The target is a bacterial peptidyl-prolyl cis-trans isomerase.

Target sequence: MPAITTDSGLKYEDLTEGAGDEATKGANVVVHYTGWLTDGQKFDSSKDRNEPFSFPLGAGHVIRGWDEGVQGMKVGGVRKLTIPPELGYGVRGAGGVIPPNATLVFEVELLGI

Starting antibody Fv, numbered sequentially along each chain: VH: QVQLVQSGAEVKKPGSSVKVSCKASGGSLRRYYISWVRQAPGQGLEWMGWIIPVLGKTNYAQKFQGRVIITADESSNTAYMELNSLKSEDTAVYYCAKMPKIIFPGKPALWKPEEVIWGQGTMVTVSS VL: DIVLTQTPLSLPVSLGDQASISCRSSQSLLDDYGYADLHWYLQKPGQSPKLLIYKASNRFSGVPDRFSGSGSGTDFTLKISRVEAEDLGVYFCSQNDYAFVQTFGAGTKLELK

The two are predicted to dock like this:
């Protein structure tokens, strides 16, 4: 599946297209994810703990790149997100783990709605 | 309910090392910042560093860089703080504290104060 | 590095007095969402610190309403409307920056005259 860059600068690529229900703004979605820095350093994964992550989509509970990038995924799908800093944690970074001005790479698997 | 139980008091000679353990029960340390803070007698609190066990990532206060090693053993649900080249000024109570869970698609404003738990403290006395 | 300056360092009181403790930060503690990452702890002799106030003004569960926190940016205040015997001890302000580096004020000893 080819990578797409949206008007916001978000880049996404469907690695697997799901066949189930579509994630839309307002849904409570359940995902597995893994996140890396652009040098390949992993900073978090829900798969490593076997504990799916659930959040209300489009509600500002996650970084903007996620609120945009998870919309339109279908259950069973896997999407790679490449998130510029302005859609991530910006100039400050986060938690002593995400450096300032970091581009983030996520693989997100939509498990359910 | 999570509890942090630290190892017992220790008496050490200058120049030696100490390794304090911090074992969790009632919940995993795996995805939390595990912070180490010390308090010399009659003094304030001084942050030493933290570890995120699942990542193996550490961050050390500059004052302790090169002398402190913070580790975690996920199988025993235990964090450790080792302080080397002990001096009499290192006499203190050493605390571990579980700090909020990491979730990196999440925004920092979702910090949960109920996740903050302190151990009971470990007295380390450095004397000749 | 962030420095927290507490005043006073010793605060002698009679039971029933009002008490006011100041904490000043060398840098603004506001995050991107307008919350101040400034917290107050009480430490009684022989005990670990106990959280009282988080994010400048929010009482932690079980903390009596005679405790209140205020302030924003660099100047913060903890107030006790009527001091009771169980309130005696050392009060610390603390901050966790975006990298979860903790900084503590030097402490204010609340003690009987």
């Amino acid at each position: 599946m080819p990578a797409i860059t949206t008007d916001s600068g978000l880049k996404y690529e469907d690695l697997t297209e799901g066949a189930g229900d579509e994630a839309t703004k307002g849904a409570n979605v359940v995902v597995h994810y893994t996140g890396w820095l652009t040098d390949g350093q992993k900073f978090d994964s829900s798969k490593d703990r076997n504990e799916p992550f659930s959040f209300p989509l489009g509600a500002g509970h996650v970084i903007r790149g996620w609120d945009e990038g998870v919309q339109g995924m279908k259950v069973g799908g896997v999407r790679k997100l490449t998130i510029p800093p302005e859609l991530g944690y910006g100039v400050r970074g986060a938690g002593g783990v995400i450096p300032p001005n970091a581009t983030l790479v996520f693989e997100v698997e939509l498990l359910g709605i | 309910q999570v509890q942090l139980v630290q190892s017992g008091a220790e008496v050490k000679k200058p120049g030696s090392s100490v390794k304090v353990s911090c074992k969790a029960s009632g919940g995993s340390l795996r995805r939390y910042y595990i912070s180490w803070v010390r308090q010399a007698p009659g003094q304030g609190l001084e942050w030493m560093g933290w570890i995120i066990p699942v990542l193996g990532k550490t961050n050390y206060a500059q004052k302790f860089q090169g002398r402190v090693i913070i580790t975690a053993d996920e199988s025993s649900n235990t964090a450790y703080m080792e302080l080397n080249s002990l001096k009499s000024e290192d006499t203190a109570v050493y605390y571990c504290a579980k700090m909020p869970k990491i979730i990196f698609p999440g925004k920092p404003a979702l910090w949960k104060p109920e996740e903050v738990i302190w151990g009971q403290g470990t007295m380390v006395t450095v004397s000749s | 590095d962030i420095v927290l300056t507490q005043t006073p360092l010793s605060l002698p009181v009679s039971l029933g007095d009002q008490a006011s403790i100041s904490c000043r930060s060398s840098q603004s503690l506001l995050d991107d969402y307008g919350y101040a990452d400034l917290h107050w702890y009480l430490q009684k002799p022989g005990q670990s610190p106990k959280l009282l106030i988080y994010k400048a003004s929010n009482r932690f569960s079980g903390v009596p309403d005679r405790f209140s926190g205020s302030g924003s940016g660099t100047d913060f205040t903890l107030k006790i409307s009527r001091v009771e015997a169980e309130d005696l001890g050392v009060y610390f302000c603390s901050q966790n920056d975006y990298a979860f580096v903790q900084t503590f004020g030097a402490g204010t000893k609340l003690e009987l005259k």

All structures and binding outcomes here are computed, not measured.

Carrying heavy p.Leu55Val/p.Phe104Gln, the binder is predicted to bind far worse than the starting design, which remains the template (the best design so far). Heavy Leu55 rests on target Val97, while heavy Phe104 in CDR-H3 nestles among target Phe43, Tyr89, Val97 and Ile98. Polar glutamine probably suits that hydrophobic pocket poorly, but the variant cannot be placed reliably.

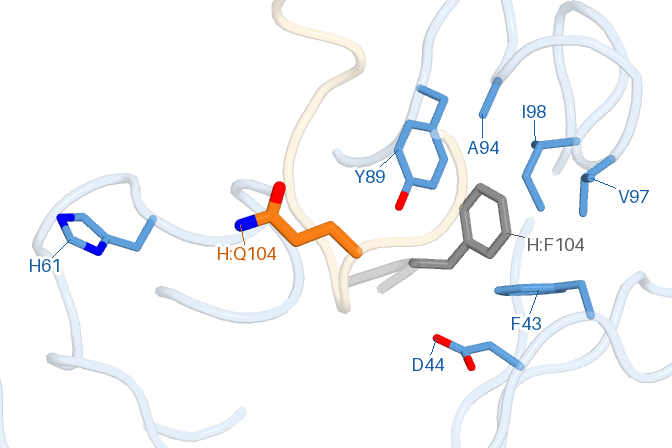
Heavy p.Phe104Gln near target Phe43, Tyr89, Val97 and Ile98, with the old side chain gray, the new one orange and the target blue. Each close-up shows one of several predicted models, with close polar atoms joined by dashes; a bond that most other predictions lack is treated as absent in the text.

If the binder is given heavy p.Pro108Glu/p.Glu114Asp, it is expected to bind no differently, and the template stays. Heavy Pro108 only grazes target Tyr89. Neither its replacement nor either acid at heavy 114 makes lasting contact, suggesting that these positions contribute little here.

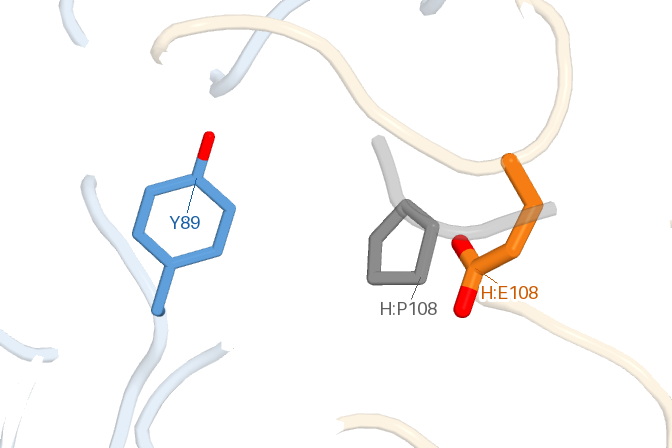
Heavy p.Pro108Glu with target Tyr89.

With heavy p.Arg31Asn and light p.Tyr98His, predicted affinity rises, and this design becomes the template. Heavy Arg31 in CDR-H1 puts a positive charge beside target Arg49; asparagine keeps the contact, presumably without the repulsion. Light His98, like the tyrosine, lies against target Arg92 and shares a backbone hydrogen bond with target Gly95. Charge relief is plausible, though neither edit is tested alone.

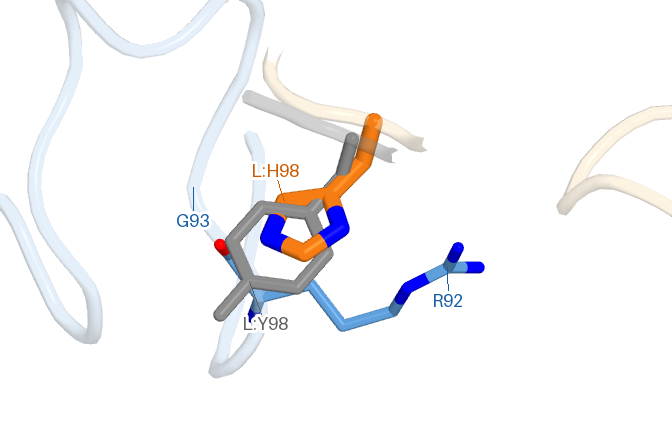
Light p.Tyr98His with target Arg92 and Gly93.

Carrying heavy p.Gly106Arg and light p.His98Asp, the binder is expected to bind like the template, which is retained. Heavy Arg106 preserves the glycine's backbone hydrogen bond to target Tyr89. Light Asp98 trades packing against target Arg92 for a salt bridge, which may barely repay the cost of shedding water.

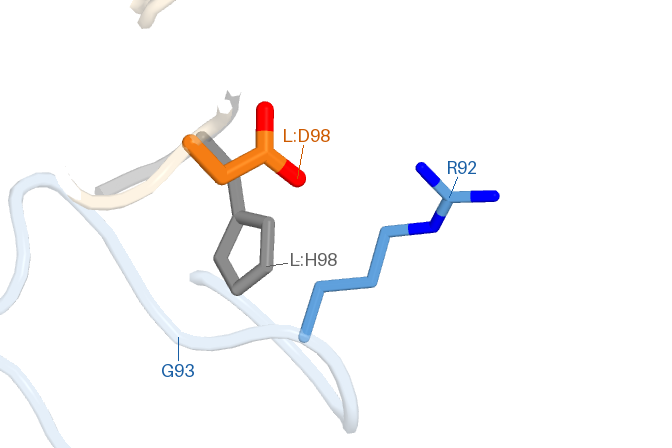
Light p.His98Asp with target Arg92 and Gly93.

Given heavy p.Leu55Val/p.Lys107Gln, the binder is predicted to bind worse, so both edits are dropped. Heavy Gln107 keeps the lysine's contacts with target His61 and Val62 and adds hydrogen bonds to the backbone of that loop. The shorter heavy Val55 in CDR-H2, however, no longer reaches target Phe43 or Val97, a loss that may outweigh the new bonds.

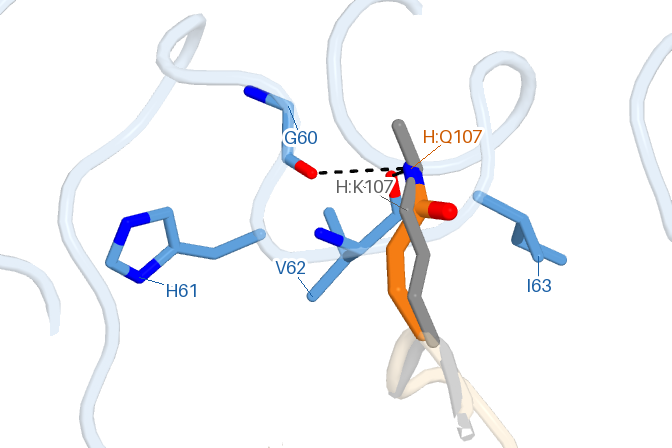
Heavy p.Lys107Gln with target Gly60, His61, Val62 and Ile63.

With heavy p.Leu55Phe/p.Pro105Ser, computed affinity falls sharply, and the template stands. Heavy Pro105 fits among target Tyr33, Phe53, Val62, Trp66 and Phe106. Serine keeps the backbone hydrogen bond to target Ile63 but packs against Trp66 alone, probably leaving this aromatic pocket underfilled. Heavy Phe55 also exchanges target Val97 for Lys42.

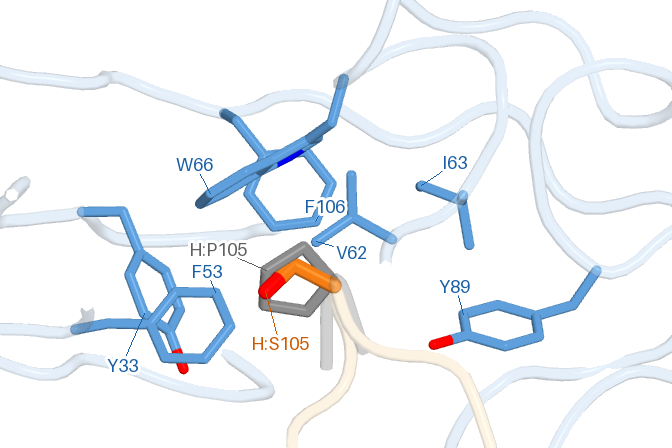
Heavy p.Pro105Ser with target Tyr33, Phe53, Trp66 and Phe106.

Carrying heavy p.Leu55Val/p.Lys107Tyr, the binder is predicted to bind far worse, and the edits are discarded. Heavy Val55 again loses contact. Heavy Tyr107 retains the backbone bond to target His61 but shifts its packing from that residue toward Ile63 and Tyr89. Since the valine is shared with the glutamine trial, tyrosine appears the poorer fit at heavy 107, perhaps through its bulk.

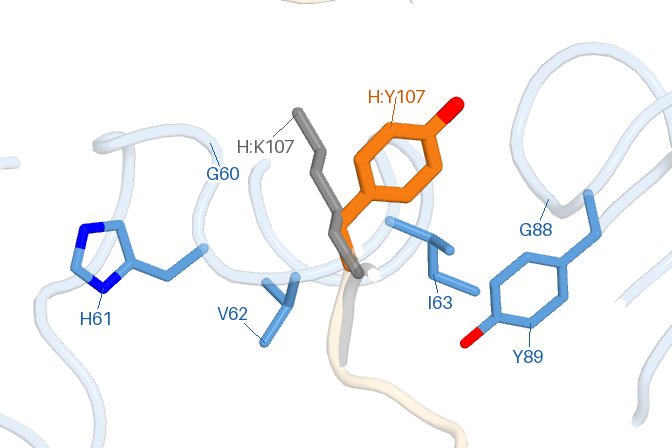
Heavy p.Lys107Tyr with target His61, Val62, Ile63 and Tyr89.

If the binder receives heavy p.Ile102Asp/p.Phe104Tyr, it is expected to bind about as well, leaving the template unchanged. Heavy Tyr104 keeps nearly all the phenylalanine's contacts, suggesting that the pocket tolerates an added hydroxyl. Heavy Asp102 loses a backbone bond to target Arg49, while heavy Lys101 gains a salt bridge to target Asp44; such changes may cancel.

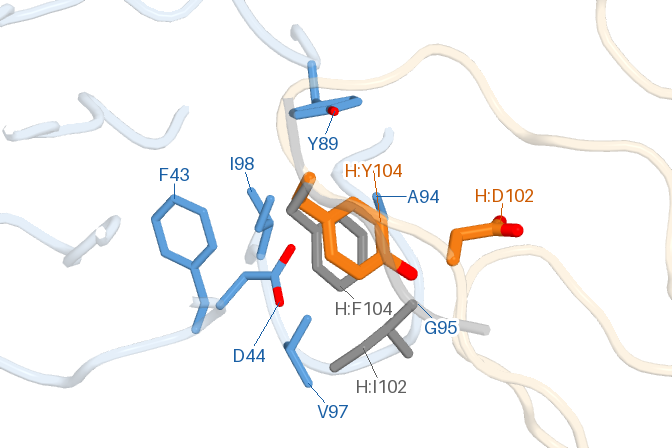
Heavy p.Ile102Asp/p.Phe104Tyr with target Phe43, Asp44, Tyr89 and Val97.

Through heavy p.Asn31Phe/p.Gly106Arg, modelled affinity rises, and both edits enter the template. Heavy Phe31 extends the asparagine's contact with target Arg49 to Asp48, and an aromatic ring can pair favorably with arginine. Heavy Arg106 keeps the backbone bond to target Tyr89 and now leans on Phe53. It brought no net gain alongside light Asp98, but that different pairing leaves the credit unresolved.

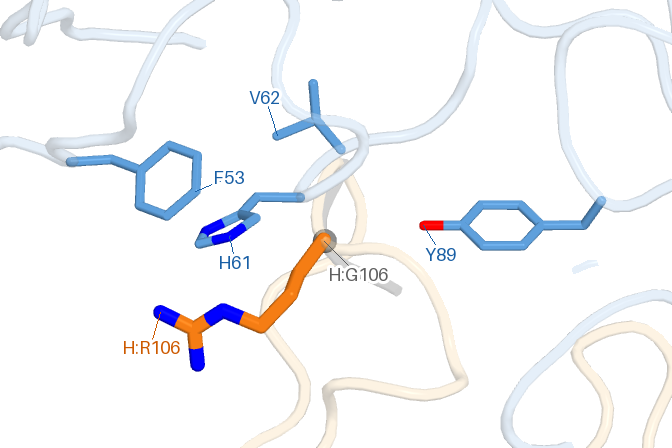
Heavy p.Gly106Arg with target Phe53, His61, Val62 and Tyr89.

Carrying heavy p.Lys101Tyr/p.Phe104Leu, the binder is predicted to bind worse, and the template is kept. Heavy Tyr101 removes a positive charge near target Arg49 and hydrogen bonds to Asp44 and Arg49, but forfeits a salt bridge to target Glu51. Heavy Leu104 stops packing against target Tyr89, Ala94, Val97 and Ile98, suggesting that this pocket needs an aromatic ring's reach.

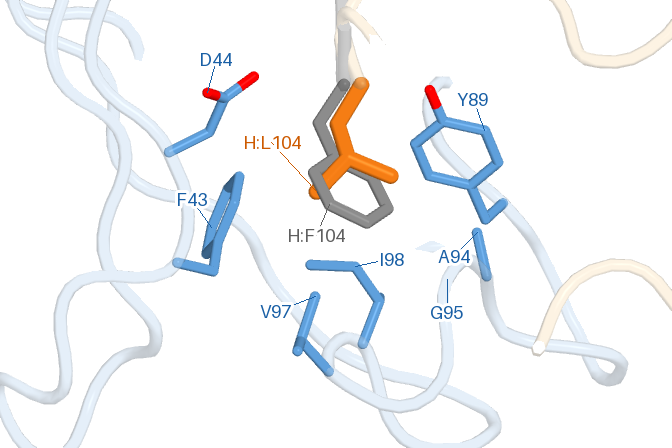
Heavy p.Phe104Leu with target Phe43, Tyr89, Val97 and Ile98.

Given heavy p.Tyr33Ser and light p.Asp32Lys, the binder is expected to bind worse, so neither is adopted. Heavy Tyr33 lies against target Gly95 and hydrogen bonds to its backbone, which serine cannot reach. Light Lys32 in CDR-L1 finds target Gly88 and Tyr89 but gives up the aspartate's salt bridge to target Arg92. Either loss could be responsible.

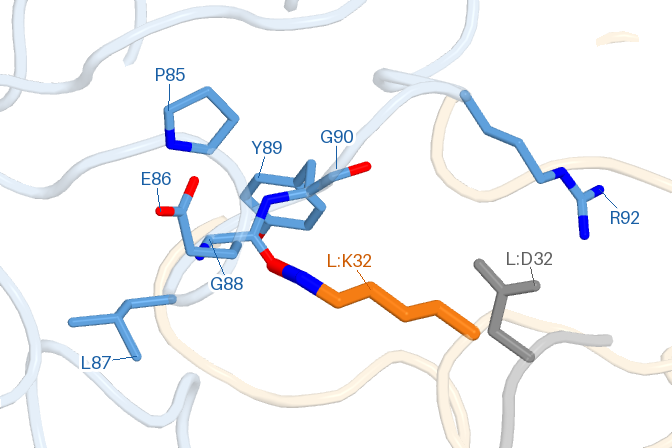
Light p.Asp32Lys with target Gly88, Tyr89 and Arg92.

With heavy p.Phe104Tyr/p.Pro105Leu, predicted affinity drops steeply, and the template remains. Heavy Tyr104 loses packing against target Tyr89, while heavy Leu105 trades target Phe106 for Val62. Tyrosine was tolerated earlier, which points tentatively to the leucine. Most contacts survive, so the cost may lie in losing proline's compact ring and its restraint on the loop.

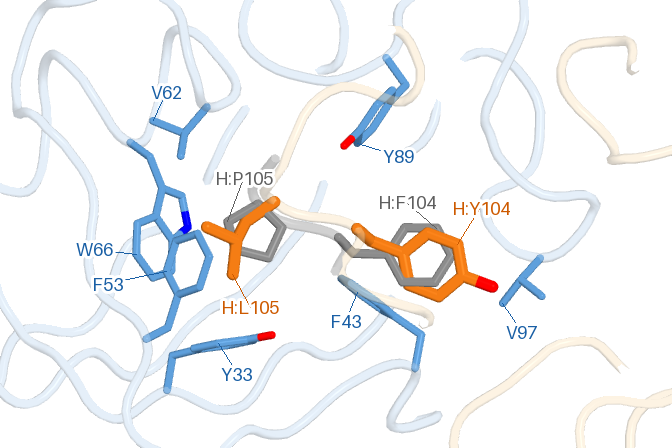
Heavy p.Phe104Tyr/p.Pro105Leu with target Tyr33, Phe43, Phe53 and Trp66.

Carrying heavy p.Lys112Leu/p.Val116Asp, the binder is predicted to bind better and becomes the template. Neither CDR-H3 position touches the target consistently before or after, and some packing elsewhere is lost, so contacts do not explain the gain. A change in loop shape or the lower net charge is possible.

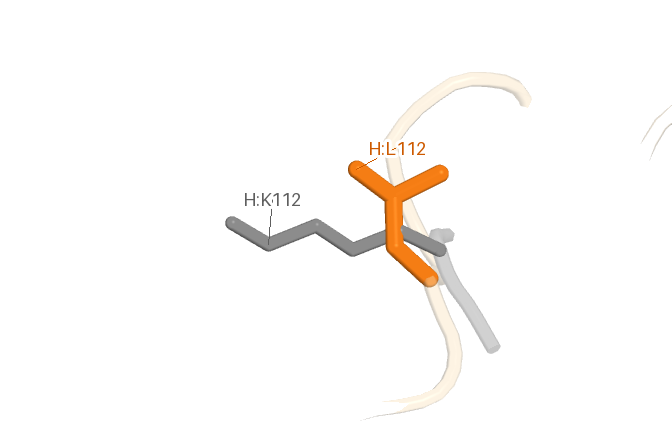
Heavy p.Lys112Leu, with no target residue close enough to draw.

If the binder is given heavy p.Lys101Arg/p.Pro105Glu, it is expected to bind far worse, and the template stays. No dependable pose emerges. Arginine conserves the charge with which heavy Lys101 pairs with target Glu51, whereas glutamate would put a charge into the aromatic pocket held by heavy Pro105, making it the likelier cause.

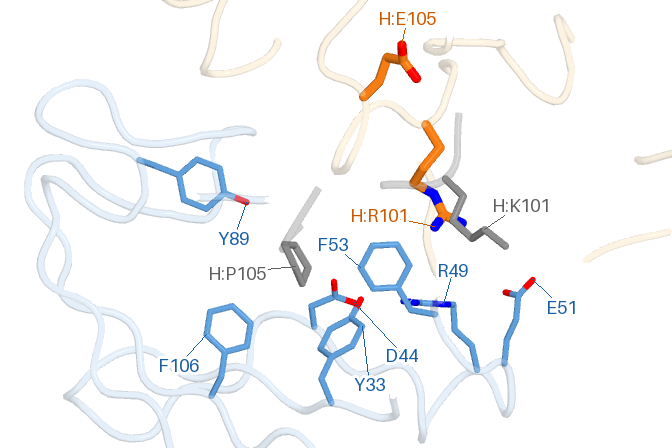
Heavy p.Lys101Arg/p.Pro105Glu laid onto the template's pose, with target Tyr33, Arg49, Glu51 and Phe106.

The best design carries heavy p.Arg31Phe/p.Gly106Arg/p.Lys112Leu/p.Val116Asp and light p.Tyr98His. It is predicted to bind far better than the starting design, with a confidently modelled interface.

Final sequence: VH: QVQLVQSGAEVKKPGSSVKVSCKASGGSLRFYYISWVRQAPGQGLEWMGWIIPVLGKTNYAQKFQGRVIITADESSNTAYMELNSLKSEDTAVYYCAKMPKIIFPRKPALWLPEEDIWGQGTMVTVSS VL: DIVLTQTPLSLPVSLGDQASISCRSSQSLLDDYGYADLHWYLQKPGQSPKLLIYKASNRFSGVPDRFSGSGSGTDFTLKISRVEAEDLGVYFCSQNDHAFVQTFGAGTKLELK

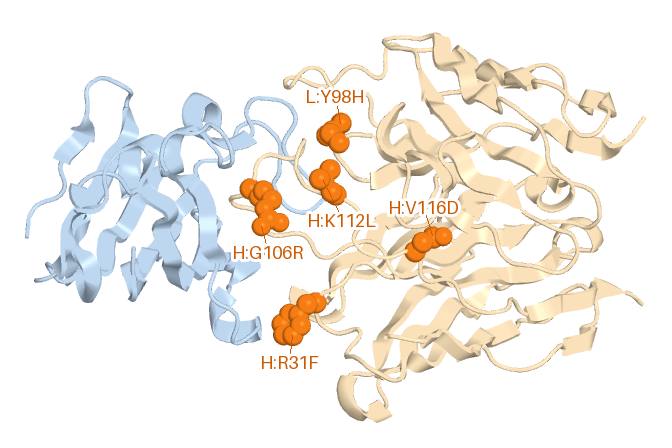
The final complex, with the target pale blue, the binder pale orange and side chains that differ from the start as orange spheres.

The predictions favor a binder anchored by CDR-H3, although these preferences are all inferred from paired edits. Heavy 104 needs an aromatic ring against target Phe43, Val97 and Ile98, preferably phenylalanine. Heavy 105 needs proline among target Tyr33, Trp66 and Phe106; every replacement accompanies a large predicted loss.

Around this core, the models favor an uncharged, possibly aromatic residue at heavy 31 beside target Arg49, leucine at heavy 55 reaching target Phe43 and Val97, and tyrosine at heavy 33 against target Gly95. They also support lysine at heavy 101 and light-chain aspartate at 32, pairing with target Glu51 and Arg92 respectively, and slender lysine at heavy 107 along target His61 and Val62. Light His98 and heavy Arg106, Leu112 and Asp116 belong to improved designs, though their separate contributions are unknown.

The predictions disfavor small polar or charged side chains in either hydrophobic pocket, shortening heavy 55, a bulky ring at heavy 107, and giving up established packing for new hydrogen bonds.